Variants of a nanobody against a STAS/SEC14 domain protein

An isoleucine at the start of a helix was the most distinctive residue of this site, touched by the nanobody's CDR1, CDR2 and framework at once. It belongs to the target, a STAS/SEC14 domain-containing protein from Chloroflexota. All structures and effects described here were computed, not measured by experiment.

Target sequence: MEWKIEYLADEKLLYIKTKGVLTKEEANSMLRDVVQAMGKYACQKQLVDHRDTVFELTILEYYERPDINKEIGMPYTWKIAMVFKELTENTRFMETVFRNRGYNFRQFDDIDEARAWVLGE

Starting nanobody: EVQLVESGGGLVQPGGSLTLSCAASGSLFNVIQYAWYRQAPGKKRELVAGISSGDGTLYMDSVKGRFTISRDNAKNSVYLQMNSLRAEDTAVYYCAAQERGRTNLAYWGQGTLVTVSS

Predicted starting complex, target first:
């Protein structure tokens, strides 16, 4: 599992590209790096590109994810677009869990739609 | 490949109980979780409960305290004990499984109908 973080200064947007198999521990490690980068650039918007990543998470692990993210340092002020190769029952469940906890979070299967949404008001 | 076959559905009165069974067969070593879903007439399919290979469980709020998911590894079976049934529990119930290295629940059973009616 690997990730690349790039700050797109013209758009004030953090772009995260991931590849491999995402487990609970990899998600924790990636978020620590994202929190650091969001703080470094004073950024509030991120586009997370998971199109080359498999989520190996259980339903319970999805349900717990927002609380773990809050403990690691994810604030409610972030606007997050997450892009998958395919939307599934599990990715839809994850979106619902995050939104029910009050996060500004949406999933997409089209990176252009995701970029338009996250950059919009 | 994984095959899932549900059984145990039927007609029950409000306040009654049913046990649903899901018999799993095939290459089960890499299954990381099972889940029960249900689909009521005219509604979208919804998660009911999940159980991981490590026996961690999750229940949706609508069934918490009334339903219990369990598994028997010797029989390769997953169960849903449904107690205190209500009319809104009427649905086709599906068993689903997820393999390691996949994001989705790739395997689904044919479903078993539960009807809660007076």
């Amino acid at each position: 599992m690997e990730w690349k973080i790039e700050y797109l200064a013209d758009e004030k947007l953090l772009y995260i590209k991931t590849k491999g198999v995402l487990t609970k521990e990899e998600a924790n490690s990636m978020l620590r790096d994202v929190v650091q980068a969001m703080g470094k650039y004073a950024c509030q918007k991120q586009l997370v590109d998971h199109r080359d990543t498999v989520f190996e998470l259980t339903i319970l692990e999805y349900y717990e994810r927002p609380d773990i993210n809050k403990e690691i340092g994810m604030p409610y002020t972030w606007k997050i677009a997450m892009v998958f190769k395919e939307l599934t029952e599990n990715t839809r469940f994850m979106e619902t869990v995050f939104r029910n906890r009050g996060y500004n979070f949406r999933q997409f299967d089209d990176i252009d739609e995701a970029r338009a949404w996250v950059l919009g008001e | 490949e994984v095959q899932l076959v549900e059984s145990g559905g039927g007609l029950v009165q409000p306040g009654g109980s049913l046990t649903l069974s899901c018999a799993a067969s095939g290459s089960l070593f890499n299954v990381i979780q099972y889940a029960w879903y249900r689909q009521a007439p005219g509604k979208k399919r919804e998660l009911v409960a999940g159980i991981s290979s490590g026996d961690g469980t999750l229940y949706m709020d609508s069934v918490k305290g009334r339903f219990t998911i369990s598994r028997d590894n010797a029989k390769n079976s997953v169960y849903l004990q449904m107690n205190s049934l209500r009319a809104e529990d009427t649905a086709v119930y599906y068993c689903a499984a997820q393999e390691r290295g996949r994001t989705n629940l790739a395997y689904w059973g044919q479903g078993t109908l539960v009807t809660v009616s007076s």

Numbering is sequential along each chain and follows no antibody scheme. The site comprised a target loop from Thr53 to Thr58, the helix carrying Ile59, Leu60 and Tyr63, and a second, mostly helical stretch with Thr88, Glu89, Asn90 and Phe93. In the starting design, which was the first running best, CDR3 lay against the loop, Thr88 and Asn90. CDR1 and CDR2 met the area around Ile59, and the framework covered Glu89 and Phe93.

The first variant examined Q33V in CDR1, and predicted binding was greatly diminished. The binder's Gln33 had rested against target Thr58 and Ile59 and hydrogen bonded to the Ile59 backbone. With valine, the nanobody could not be placed reliably on the target. Valine is shorter and has no polar side-chain group, so losing that bond is a plausible cause.

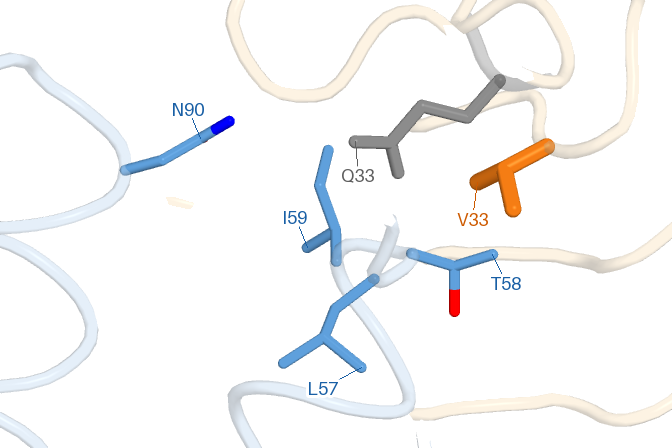
Q33V beside target Leu57, Thr58, Ile59 and Asn90, with the old side chain gray, the new one orange and target residues blue. Dashes in these pictures mark polar contacts in a single prediction; the text goes by what most predictions agree on, which may be fewer bonds.

The Q98L and T103V substitutions in CDR3 together sharply reduced predicted affinity. Binder Gln98 had hydrogen bonded to target Asn90, while Thr103 lay against target Phe55, bonded to its backbone and used its own backbone to bond to Asn90. No dependable complex emerged. Both mutations replace a polar group with hydrocarbon, which probably suits this polar patch poorly, but their effects cannot be separated.

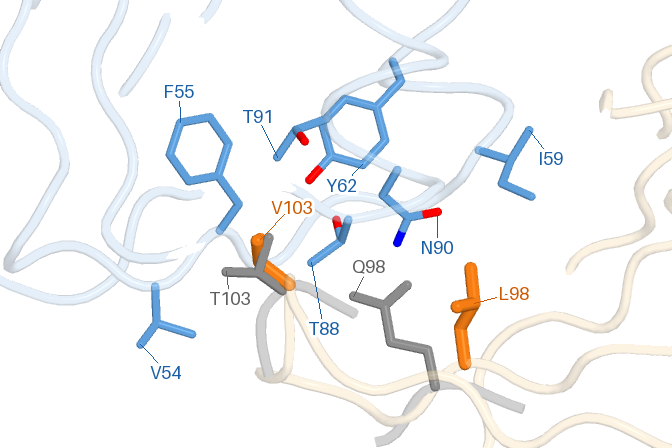
Q98L and T103V, with target residues including Phe55, Tyr62 and Asn90.

For G101V, also in CDR3, the computed interface was worse than that of the running best. The binder's backbone bonded to target Glu56 with either residue, so the contacts do not explain the drop. Glycine allows backbone angles that are costly for valine, and the loop may benefit from that freedom.

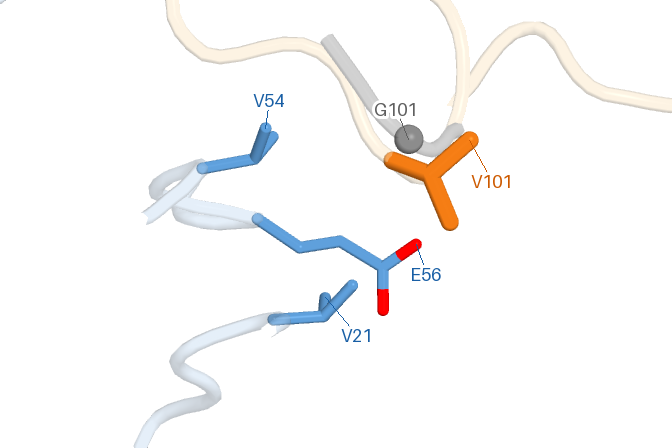
G101V near target Val21, Val54 and Glu56.

Next came G56I in CDR2, which diminished modelled binding. Binder Gly56 had only grazed target Leu60, and isoleucine did no more despite its size. Nearby, binder Leu58 lost its contact with target Phe93. The added bulk seems to have disturbed neighbouring packing while supplying little of its own.

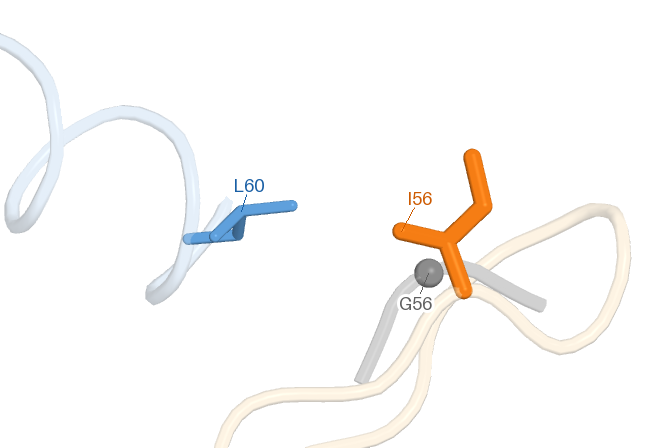
G56I next to target Leu60.

Combining R100G and G101F in CDR3 lowered expected affinity severely. Binder Arg100 had leaned on target Glu56 and formed a salt bridge with it, and the Gly101 backbone had bonded to the same residue. The variant had no trustworthy binding position. Removing the charge partner, putting a ring where there had been no side chain, or both could be responsible.

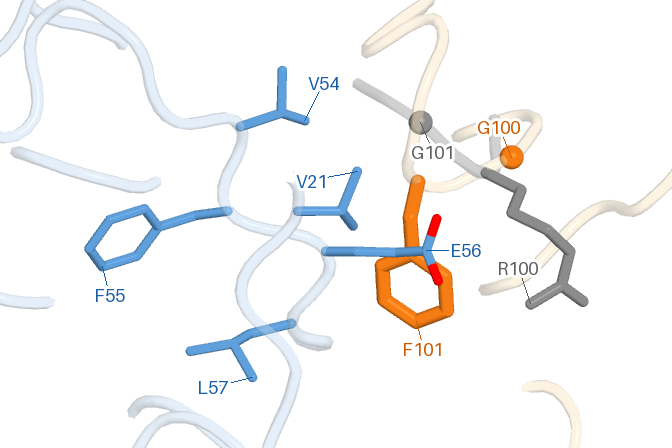
R100G and G101F laid onto the earlier design's pose, near target Val21, Phe55 and Glu56.

With G56D in CDR2, the predicted interface was better than that of the running best. Binder Asp56 packed against target Leu60, which glycine had hardly reached. Aspartate is an unexpected partner for leucine, and since isoleucine had fared worse, hydrophobicity is unlikely to be the explanation. Perhaps a short polar side chain can touch Leu60 while keeping its charged end in water. G56D was carried forward.

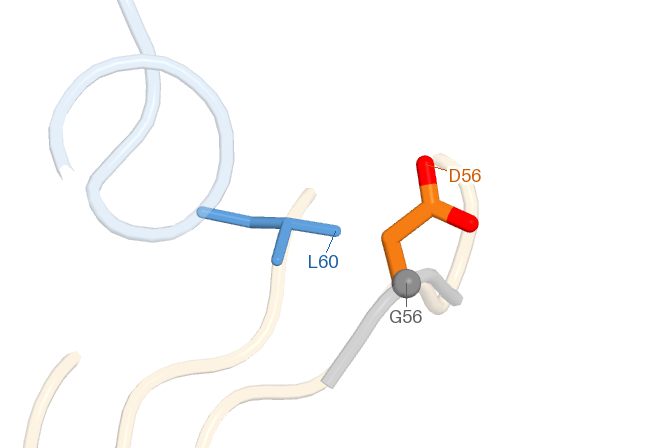
G56D next to target Leu60.

The following variant paired T103S with N104S in CDR3, and predicted binding was enhanced. Binder Ser103 kept threonine's packing against target Phe55 and its hydrogen bonds to the Phe55 backbone and Asn90. Ser104 sat against target Thr88, as asparagine had. Unchanged contacts leave the gain unexplained, and neither mutation can take the credit alone. Smaller side chains may simply have fitted more easily while preserving the hydroxyl at 103. Both joined G56D in the running best.

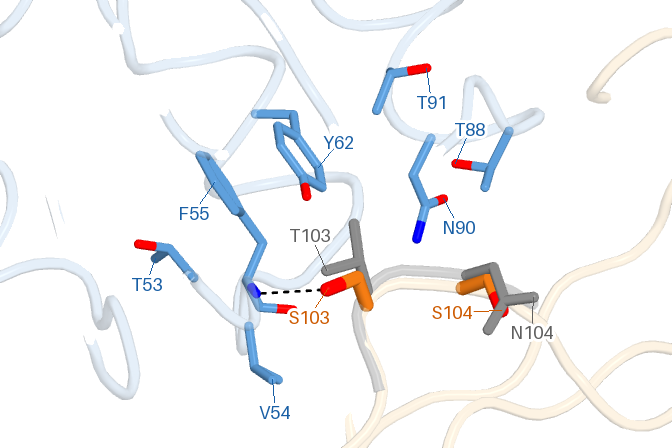
T103S and N104S, with target residues including Phe55, Thr88 and Asn90.

The substitutions I32H in CDR1 and L58I in CDR2 greatly reduced computed affinity. Binder residue 32 shifted from target Glu56 to Thr58. Binder Leu58 had spanned target Ile59, Leu60, Tyr63 and Phe93, but isoleucine, which branches closer to the backbone, no longer reached Phe93. A hydrogen bond that the running best made from Gln98 to the target's Phe55 backbone also disappeared. Poorer coverage of the hydrophobic patch may have contributed, though the histidine could matter as much.

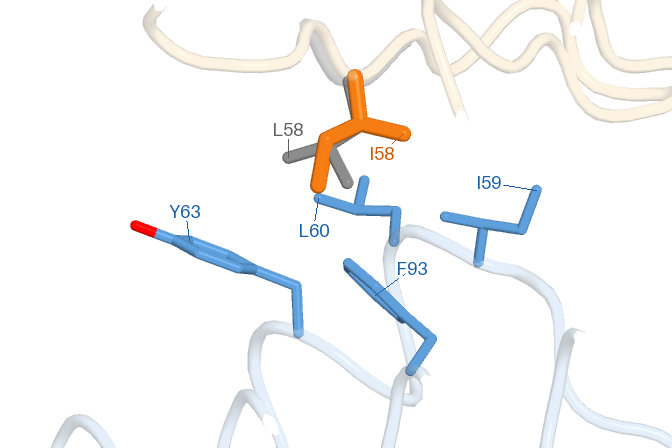
L58I among target Ile59, Leu60, Tyr63 and Phe93.

For G101L with S103N, the modelled interface fell far below the running best. Binder Leu101 kept the backbone bond to target Glu56 and added contact with Val21. Asn103 retained the bonds to target Phe55 and Asn90 and gained one to the Thr53 backbone, but packed against Val54 instead of Phe55. Binder Gln98 again lost its bond to the Phe55 backbone. New contacts need not make a better interface, and these larger residues may have pushed CDR3 out of its preferred position.

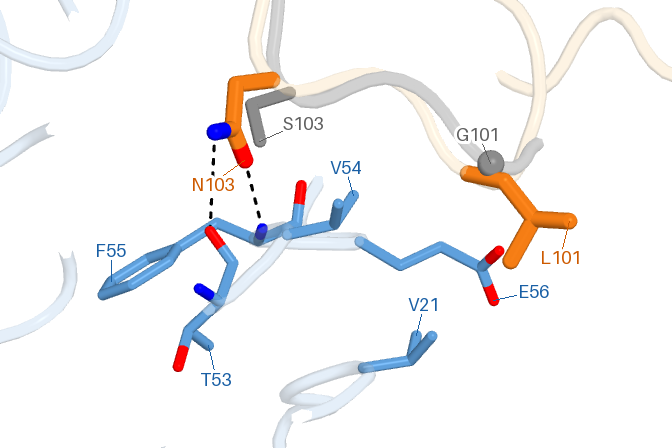
G101L and S103N, with target Val21 and Thr53 through Glu56.

Q98R was then examined alone, and expected binding dropped steeply. Binder Gln98 had bridged the target's Phe55 backbone and Asn90, whereas the arginine variant gave no credible docked arrangement. A glutamine amide both donates and accepts hydrogen bonds. Arginine's side chain is longer, charged and only a donor, so it probably could not fill that role. The earlier Q98L pair fits this reading too.

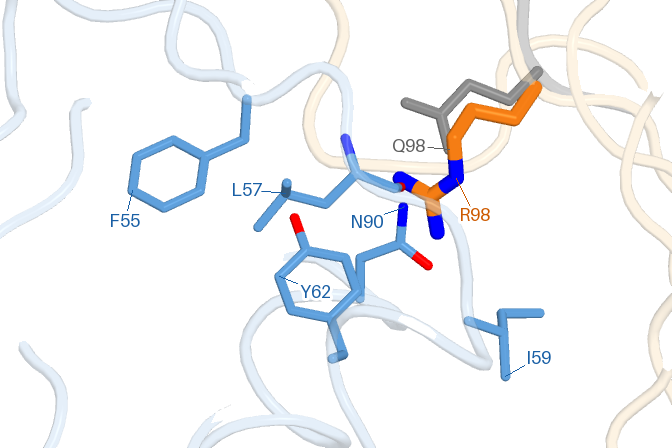
Q98R laid onto the earlier design's pose, near target Phe55, Tyr62 and Asn90.

Together, G101N and S103F cut predicted affinity by a wide margin. The running best had used Gly101 to bond to target Glu56, and Ser103 to engage Phe55 and Asn90. The new complex was too uncertain for its contacts to be read. Both positions grew and 103 lost its hydroxyl, so crowding and lost hydrogen bonding are both reasonable suspects.

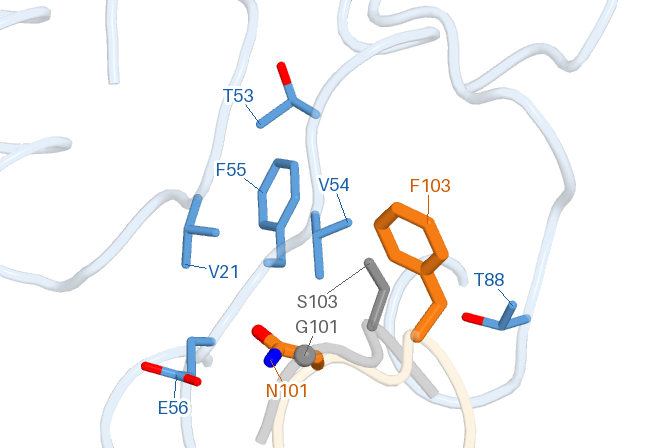
G101N and S103F, with target residues including Phe55, Glu56 and Thr88.

The computed interface for Q33I with D56Y was far worse than that of the running best. In that design, binder Gln33 bonded to the backbones of target Leu57 and Ile59, and Asp56 lay against Leu60. The variant could not be positioned with confidence. By analogy with Q33V, losing the amide may have been enough, although the tyrosine's share is unknown.

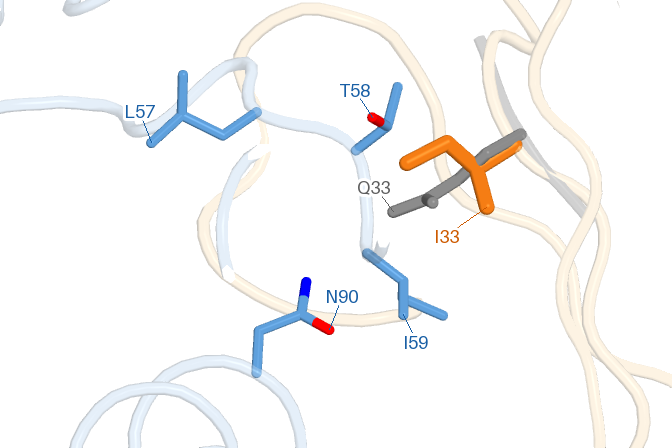
Q33I laid onto the earlier design's pose, beside target Leu57, Thr58 and Ile59.

Another variant combined G50V in CDR2 with R102V in CDR3, and predicted binding was much diminished. Binder Val50 pressed against target Ile59, which glycine had only brushed, while residue 102 stayed at the fringe of target Val54 and Phe55. Binder Leu58 lost contact with Ile59 and Phe93, and Gln98 switched from the backbone of target Phe55 to that of Leu57. This suggests that Val50 displaced existing packing, but a cost from removing the arginine cannot be excluded.

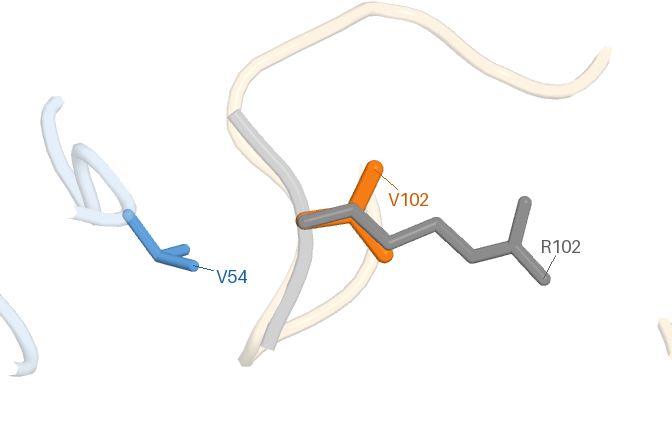
R102V near target Val54.

The S52T substitution in CDR2 reduced modelled affinity. Serine and threonine both sat against target Thr58, but binder Gln98 lost its bond to the target's Phe55 backbone. The extra methyl group may have shifted the nanobody enough to affect CDR3, although the local contacts do not show how.

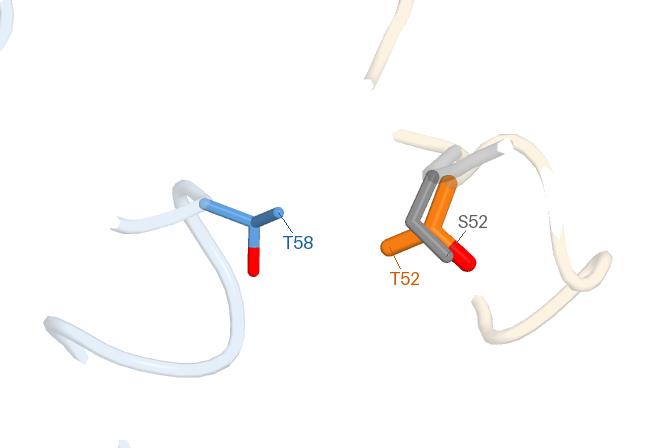
S52T next to target Thr58.

For L58F in CDR2, the predicted interface surpassed the running best. Binder Phe58 touched target Ile59, Leu60, Tyr63 and Phe93, just as leucine had, while binder Met60 lost its contact with Phe93. A broad aromatic ring probably fills this patch of aliphatic and aromatic side chains more completely, outweighing that loss. L58F was carried forward.

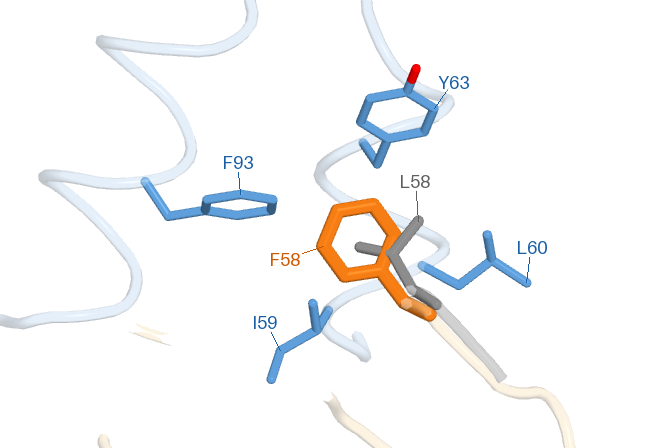
L58F among target Ile59, Leu60, Tyr63 and Phe93.

Q33V was examined again, now with the reversion F58L, and computed binding was greatly diminished. The pair removed the binder amide that bonded to the target's Leu57 and Ile59 backbones, along with the ring on the hydrophobic patch, and left no reliable complex. Each half agrees with an earlier comparison, since Q33V alone had been very damaging and leucine had ranked below phenylalanine at 58.

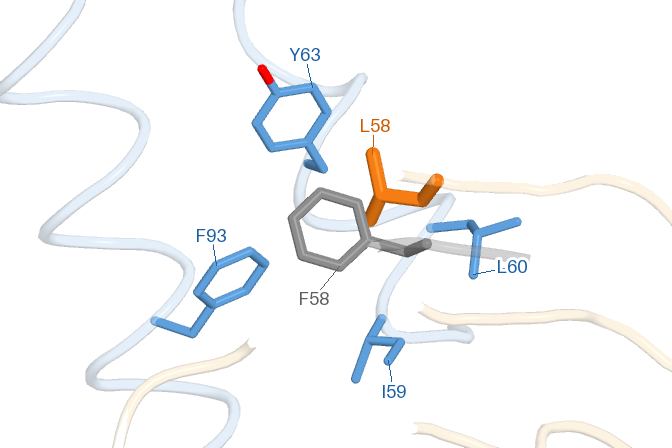
F58L among target Ile59, Leu60, Tyr63 and Phe93.

The best design overall carried G56D, L58F, T103S and N104S. It ranked far above the start, and its interface was predicted with confidence.

Final nanobody: EVQLVESGGGLVQPGGSLTLSCAASGSLFNVIQYAWYRQAPGKKRELVAGISSGDDTFYMDSVKGRFTISRDNAKNSVYLQMNSLRAEDTAVYYCAAQERGRSSLAYWGQGTLVTVSS

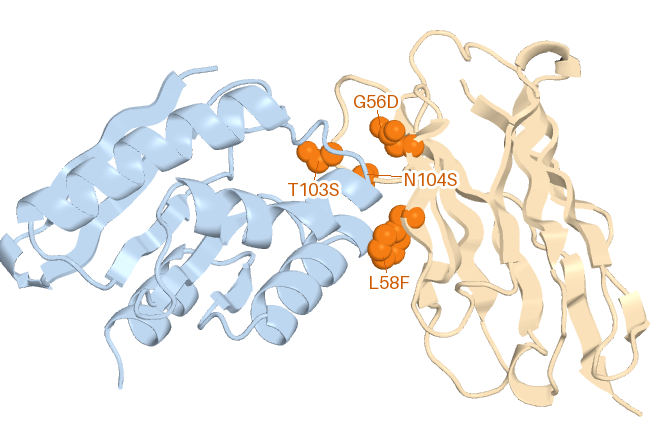
The final complex, with the target pale blue, the binder pale orange and the side chains changed by G56D, L58F, T103S and N104S as orange spheres.

Against this target, the predictions favor a binder that hydrogen bonds to the backbone from Phe55 to Ile59 and covers the hydrophobic patch beside it. For the polar part they favor glutamine at binder positions 33 and 98, glycine at 101 and small hydroxyl side chains at 103 and 104, with the serines supported only as a pair. For the patch formed by target Ile59, Leu60, Tyr63 and Phe93, they favor phenylalanine at binder position 58, with aspartate at 56 against Leu60 and serine at 52 against neighbouring Thr58.

The best design also kept the salt bridge from binder Arg100 to target Glu56. Its framework placed Tyr37, Arg45 and Trp108 around target Glu89, with the arginine pairing with its charge, and Leu47 against Ile59 and Phe93, though these framework positions were never varied. The predictions argue against replacing either glutamine, against branched hydrophobic residues at binder positions 56 and 101, and against even a little more bulk at 52. On the weaker evidence of paired mutations, they also discourage enlarging 50 or 103, where new contacts came with the loss of existing ones.